The target is a DUF3786 domain-containing protein from Nitrospirota, possibly just one domain of it.

Target sequence: MKALETASFPEIADRVSALYNEEEDAMMLGMLGKDYVIRHSGIYLHGQAAPVGHAAVIVDYLFSAGDTFIAAPWRSIGDLSGASVPEFRKKVELPLAHYVSEIITRARTLLPHLDAKPADSMISSDMAMRVRALPKVSLHVEMSQETQDFPAEVWVLYSNNALEFLKPSSLQELGELFKERLVSLLRIY

The site spans strand residues such as Glu142, Ser144, Trp155 and Leu157, helical residues including Val85, Arg89 and Glu93, and loops carrying Met122 to Ser125 and Thr147 to Phe150. The binder is a helical minibinder of 63 residues, and all mutations are made in it.

Starting sequence: MTEEEIAYLERLLKHRFRQIMFGYNENLERNEREFLAAFEALKAAGIPEDSEAYRLYRAYLAQ

A model of the two together, with the target as the first chain:
């Protein structure tokens, strides 16, 4: 990314709550429980170039004009942006619904790996979590188990300030990354 | 009303409440109609006023 080559990292890190390393002139940023290193040469995860989708979200976040804090109310991607709700449901919420029982059962082990904590349900669901997806963008996630009459369901909502940092395409990608990360953790833990 | 019918209405009430609150408004008119009908049926069956059904109804009105 050419913007990385010329950017001033101290100002960016302060605004977006990344950690600035003066000796290396680099930033460290937490996203969905993983630490990324941002250098003028690129974005790295575990010493390797980050996947393109991860890097795209991080670049959008770093170079946003945003300076707001995580705040209620929690908003769907459609409420925030007018974006494609069916695509978000298809790529994020519906795939996770297959795993609701497993996620609830194993939540104590899984949530710390996502930088997530239990939260109070706003809708009398079976489980709620608050996910610090980025330092200044949070997810509120609710899950309901299947009953004899109704399917399992998942809702993934964004902090009210999310558009200050991420355009709608990056919100979609962040939601998909959350889904992919959580499913991957189920295979490990 | 039987215990089974009450249990179904309670599940329906919660399901429609969640769709009203978080369900992207894909069928809001149907969701609200069925939520309110389920509540009125539960109310007529004499559920306690401190029940979850009444809490959800009050939350719906307050939004």
């Amino acid at each position: 990314m050419k913007a990385l080559e010329t950017a001033s990292f101290p100002e960016i890190a302060d605004r977006v709550s990344a950690l600035y390393n003066e000796e290396e002139d680099a930033m460290m940023l937490g996203m969905l429980g993983k630490d990324y290193v941002i250098r003028h040469s690129g974005i790295y995860l575990h010493g390797q170039a980050a996947p393109v989708g991860h890097a795209a979200v991080i670049v959008d976040y770093l170079f946003s004009a945003g300076d707001t804090f995580i705040a209620a109310p929690w908003r769907s991607i459609g409420d925030l942006s007018g974006a494609s709700v069916p695509e978000f449901r298809k790529k994020v919420e519906l795939p996770l619904a297959h795993y609701v029982s497993e996620i609830i059962t194993r939540a104590r082990t899984l949530l710390p790996h996502l930088d997530a904590k239990p939260a109070d349900s706003m809708i009398s669901s079976d489980m709620a979590m608050r996910v610090r997806a980025l330092p200044k963008v949070s997810l509120h996630v609710e899950m309901s188990q299947e009953t004899q009459d109704f399917p399992a369901e998942v809702w993934v909502l964004y902090s009210n300030n999310a558009l200050e940092f991420l355009k709608p395409s990056s919100l979609q990608e962040l939601g998909e990354l959350f889904k992919e990360r959580l499913v991957s953790l189920l295979r490990i833990y | 009303m039987t215990e089974e019918e009450i249990a179904y209405l309670e599940r329906l009430l919660k399901h429609r409440f969640r769709q009203i609150m978080f369900g992207y408004n894909e069928n809001l008119e149907r969701n609200e109609r069925e939520f309110l009908a389920a509540f009125e049926a539960l109310k007529a069956a004499g559920i306690p006023e401190d029940s979850e059904a009444y809490r959800l109804y009050r939350a719906y009105l307050a939004q």

All structures and outcomes here come from a prediction model, so real binding may differ.

Trial 1. What does R11M+H15I+R18S, in the binder's first helix, do to the starting design?

Result: The variant is predicted to bind far more weakly. Originally, binder Arg11 forms a salt bridge with target Asp149, His15 rests against target Phe150, and Arg18 hydrogen-bonds to target Ser144 and the backbone of Ile123 and Ser124. The variant cannot be placed reliably. Losing polar anchors is a plausible cause, though no single mutation can be blamed.

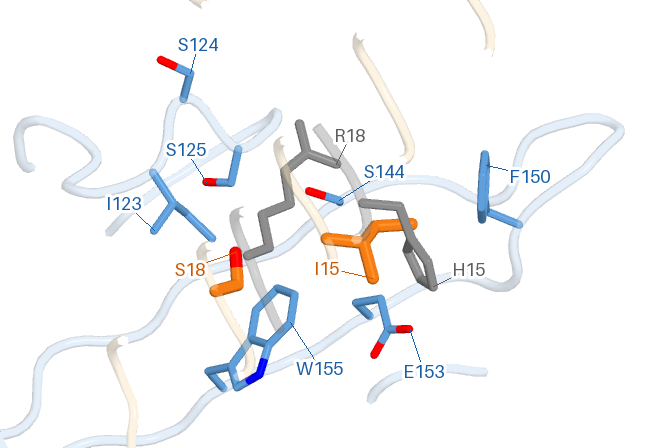
R18S and H15I near target Ile123, Ser124, Phe150 and Trp155, with old side chains gray, new ones orange and target residues blue. Throughout, dashed lines are the polar contacts of just the one model drawn; the text counts only contacts that most of the models share.

Trial 2. How does the starting design respond to F17L+Y24I, in the first helix and the following loop?

Result: The pair is predicted to destabilize the complex greatly. Binder Phe17 had leaned on target Ile123, while Tyr24 lay against target Ser76, Val85 and Arg89 and hydrogen-bonded to Glu93. No dependable bound arrangement emerges. Smaller aliphatic side chains may cover these surfaces poorly, but their effects cannot be separated.

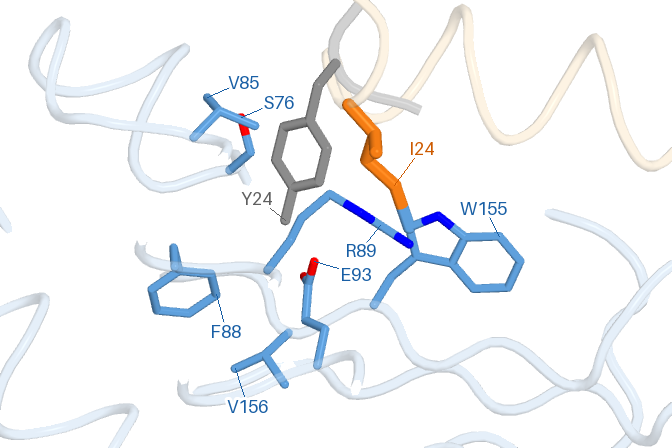
Y24I among target Ser76, Val85, Arg89 and Glu93.

Trial 3. What follows from the loop mutation E26W?

Result: Predicted binding is about the same. Binder Glu26 has no lasting contact here, and tryptophan only grazes target Arg89, so the large ring probably buries little. Binder Gln19 gains a hydrogen bond to target Glu153, but the starting design stays.

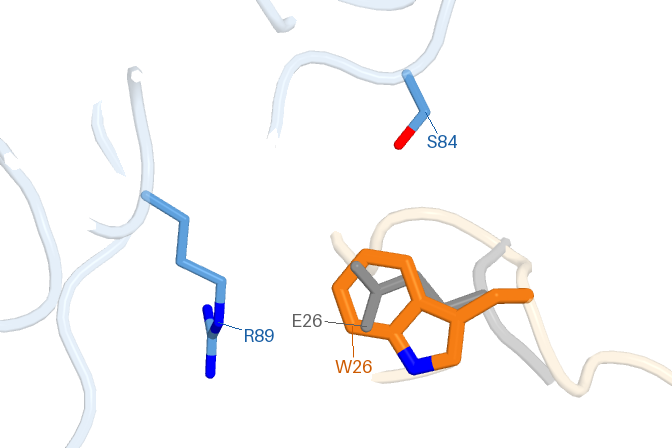
E26W beside target Ser84 and Arg89.

Trial 4. What happens with Y24W, in the same loop?

Result: The complex is predicted to be about as stable, and the mutation is not kept. Tryptophan retains contact with target Val85 but gives up Ser76, Arg89 and the hydrogen bond to Glu93. The contacts do not explain why this costs so little.

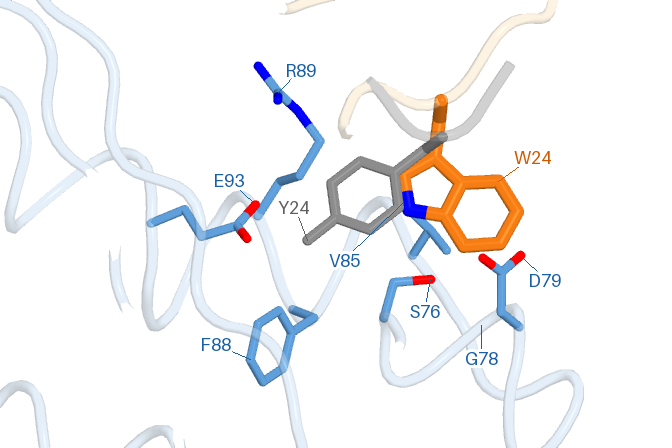
Y24W with target Ser76, Val85, Arg89 and Glu93.

Trial 5. How does F22L, late in the first helix, compare with the start?

Result: It is predicted to bind worse. Binder Phe22 spreads across target Met122, Ile123, Glu142, Trp155 and Leu157, whereas the leucine variant has no trustworthy placement. This broad, mostly hydrophobic patch seems to need a ring to cover it.

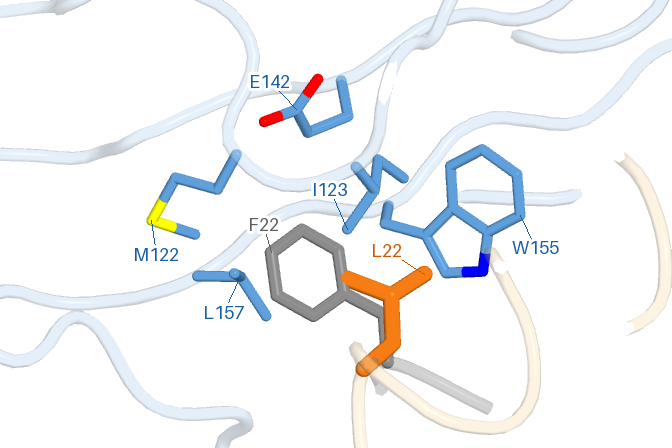
F22L facing target Met122, Ile123, Glu142, Trp155 and Leu157.

Trial 6. What is the effect of N31H, in the second helix?

Result: The variant is predicted to bind more tightly and becomes the best design so far. Neither side chain stays in touch with the target, so the effect is presumably indirect. Binder Gln19 now hydrogen-bonds to target Glu153, the Phe22 backbone bonds to target Trp155, and Glu26 forms a salt bridge with target Arg89. Binder Arg11 leaves target Phe150.

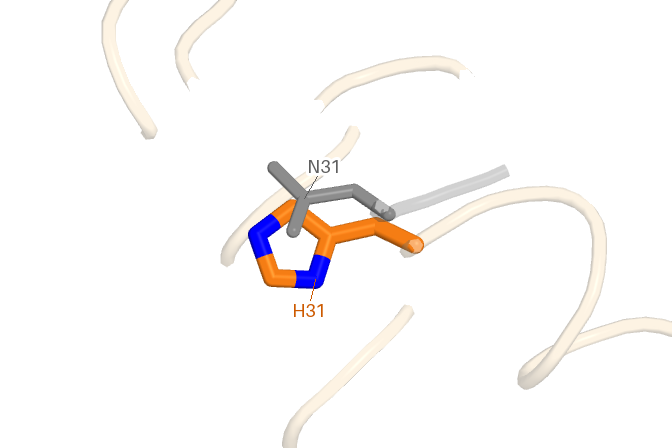
N31H, with no target residue close enough to be drawn.

Trial 7. With His31 in place, what does R18Q do in the first helix?

Result: Predicted binding hardly changes, and the mutation is set aside. Like arginine, glutamine hydrogen-bonds to the backbone of target Ile123 and Ser124 and lies against Trp155, and it also bonds to Ser144. Hydrogen bonding therefore seems to matter more here than positive charge. Elsewhere, binder Phe22 loses its backbone bond and Glu26 its salt bridge.

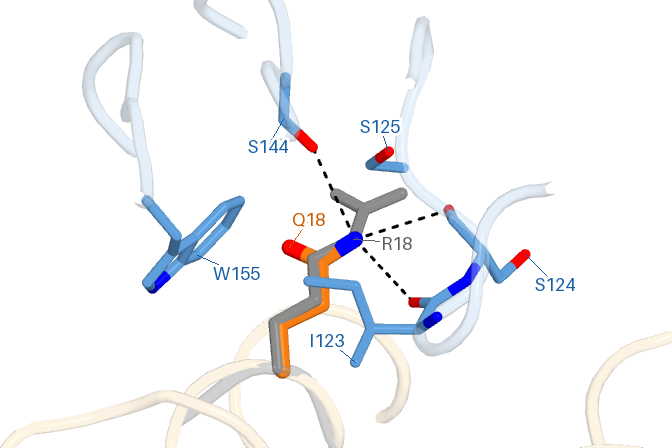
R18Q near target Ile123, Ser124, Ser144 and Trp155.

Trial 8. How does R18Q+Y24G compare with the best design so far?

Result: This pair is predicted to destabilize the complex and is dropped. Binder Gln18 keeps the bonds to the target backbone, but Gly24 abandons the whole patch from target Ser76 to Glu93. The polar links of binder Gln19, Phe22 and Glu26 also go, though Arg11 gains one to target Gln148. Since R18Q alone makes little difference, removing the ring is the likely cause.

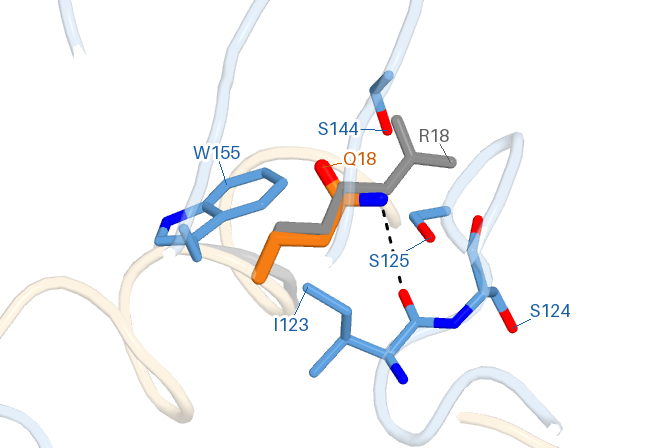
R18Q with target Ile123, Ser124, Ser144 and Trp155.

Trial 9. What comes of Y8K+R16S, both in the first helix?

Result: Together they are predicted to stabilize the complex, and both are carried forward. Binder Tyr8 had rested against target Asp149, which lysine only brushes. Position 16 stays clear of the target either way. Binder Arg11 gains a hydrogen bond to target Gln148, while Leu12 loosens from Phe150. Positive charge may suit the neighborhood of Asp149, but neither mutation is tested alone.

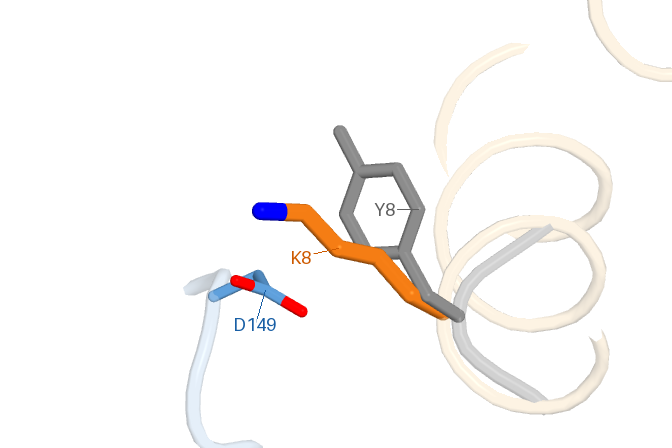
Y8K next to target Asp149.

Trial 10. How does this design fare with R18Q+F22Y+E34D, across the first two helices?

Result: The combination is predicted to bind better and becomes the best design so far. Binder Gln18 preserves arginine's hydrogen bonds, and position 34 remains off the interface. Tyr22 still covers target Ile123, Trp155 and Leu157 and adds a hydrogen bond to Glu142, while losing Met122 and the backbone bond to Trp155. A hydroxyl suits this patch's acidic edge, although the gain cannot be assigned to it alone.

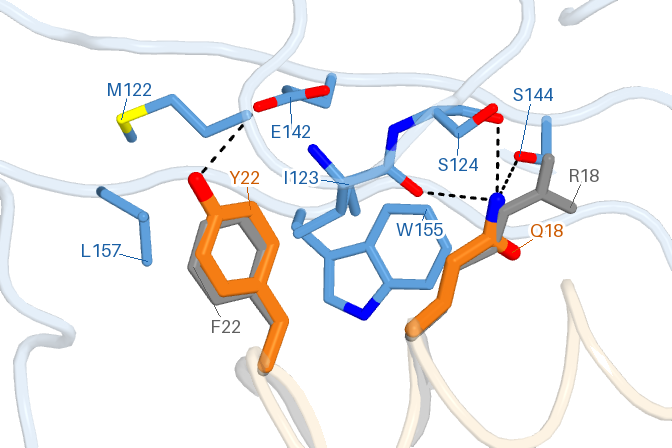
F22Y and R18Q with target Ile123, Ser124, Glu142, Trp155 and Leu157.

Trial 11. What does F17K, in the first helix, do to the best design so far?

Result: Much weaker binding is predicted, so phenylalanine stays. Its ring sits against target Ile123, whereas lysine finds no lasting partner. A flexible, charged side chain is probably a poor cover for this hydrophobic residue.

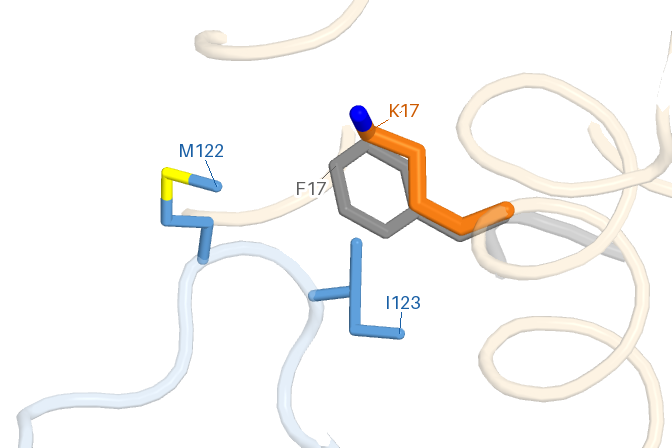
F17K beside target Met122 and Ile123.

Trial 12. What is the outcome of H15K+Y24I+E26A, in the first helix and loop?

Result: The variant is predicted to bind far worse and is discarded. Binder Lys15 keeps the contact with target Phe150 and adds a salt bridge to Glu153. However, Ile24 only skims target Val85 and Arg89, losing the bond to Glu93, and Ala26 cannot pair with Arg89. The loop's losses appear to outweigh both the new salt bridge and a new bond from the binder's Tyr22 backbone to Arg89.

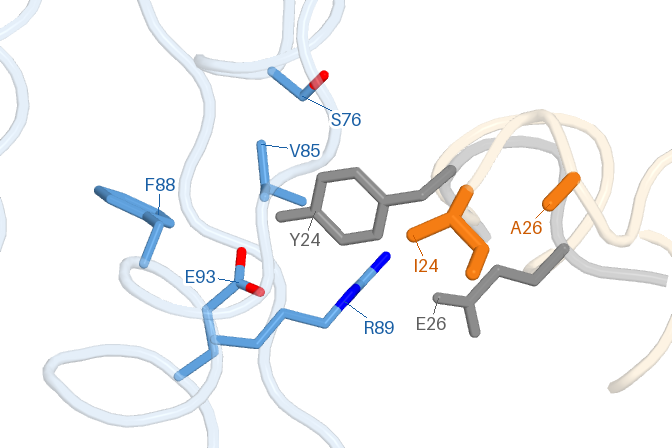
Y24I and E26A near target Val85, Arg89 and Glu93.

Trial 13. How does the loop mutation Y24F turn out?

Result: It is predicted to bind more weakly, so tyrosine remains. Without the hydroxyl, the ring loses its hydrogen bond to target Glu93 and touches only Arg89, and binder Glu26 loses its salt bridge. The hydroxyl may hold the ring in position. Tryptophan is tolerated in an earlier design without that bond, so its larger ring perhaps compensates.

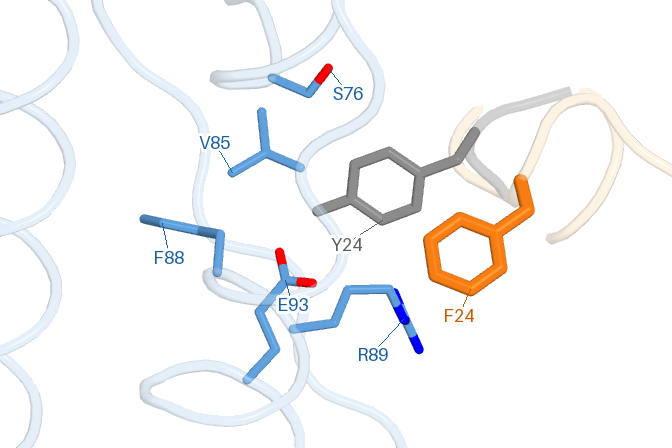
Y24F among target Ser76, Val85, Arg89 and Glu93.

Trial 14. What does L12V do in the first helix?

Result: Predicted stability is essentially unchanged, and leucine is retained. Valine sits against target Phe150, which leucine only grazes. Binder Lys8 gains a salt bridge with target Asp149, while Arg11 loses its packing against Gln148. These shifts may offset one another.

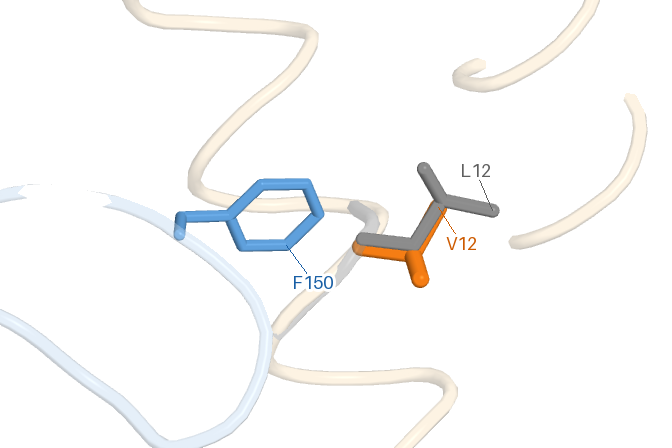
L12V beside target Phe150.

Trial 15. What about L12M at the same position?

Result: The variant is predicted to bind about equally well and is not adopted. Methionine also reaches target Phe150, and binder Lys8 again pairs with Asp149. With three hydrophobic side chains performing alike, closer contact here seems to add little.

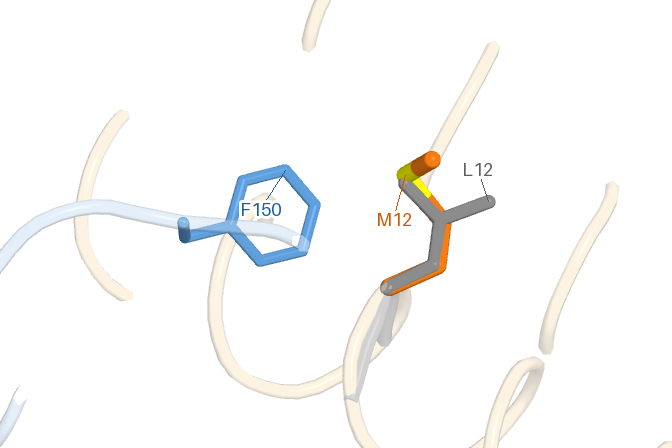
L12M beside target Phe150.

The best design overall comes from trial 10 and carries Y8K+R16S+R18Q+F22Y+N31H+E34D. It is predicted to bind far better than the start, with a confidently modelled interface.

Final sequence: MTEEEIAKLERLLKHSFQQIMYGYNENLERHERDFLAAFEALKAAGIPEDSEAYRLYRAYLAQ

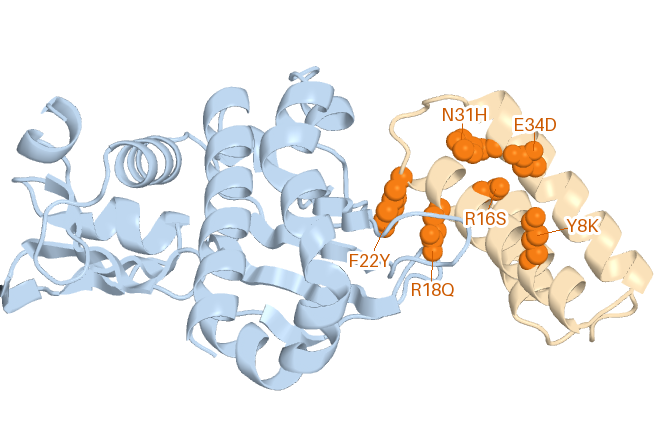
The final complex, with the target pale blue, the binder pale orange and side chains that differ from the start as orange spheres.

The predictions favor an interface centered on target Ile123 and Trp155. Binder position 17 does best with phenylalanine, beside Met21, and position 22 with an aromatic ring, whose hydroxyl in tyrosine can reach target Glu142. Position 18 suits a long hydrogen-bond donor, glutamine or arginine, directed at the backbone of target Ile123 and Ser124.

On one flank, the predictions favor tyrosine at binder position 24 against target Val85, Arg89 and Glu93, with tryptophan a possible substitute. On the other, the best design keeps binder Arg11 paired with target Asp149 and His15 against Phe150. Position 12 accepts leucine, valine or methionine, and positions off the interface, such as 31, can still matter.

The changes to avoid are lysine at binder position 17, leucine at 22, and phenylalanine or glycine at 24. Isoleucine at 24 and the joint replacement of Arg11, His15 and Arg18 are also disfavored, though that evidence comes only from combined mutations.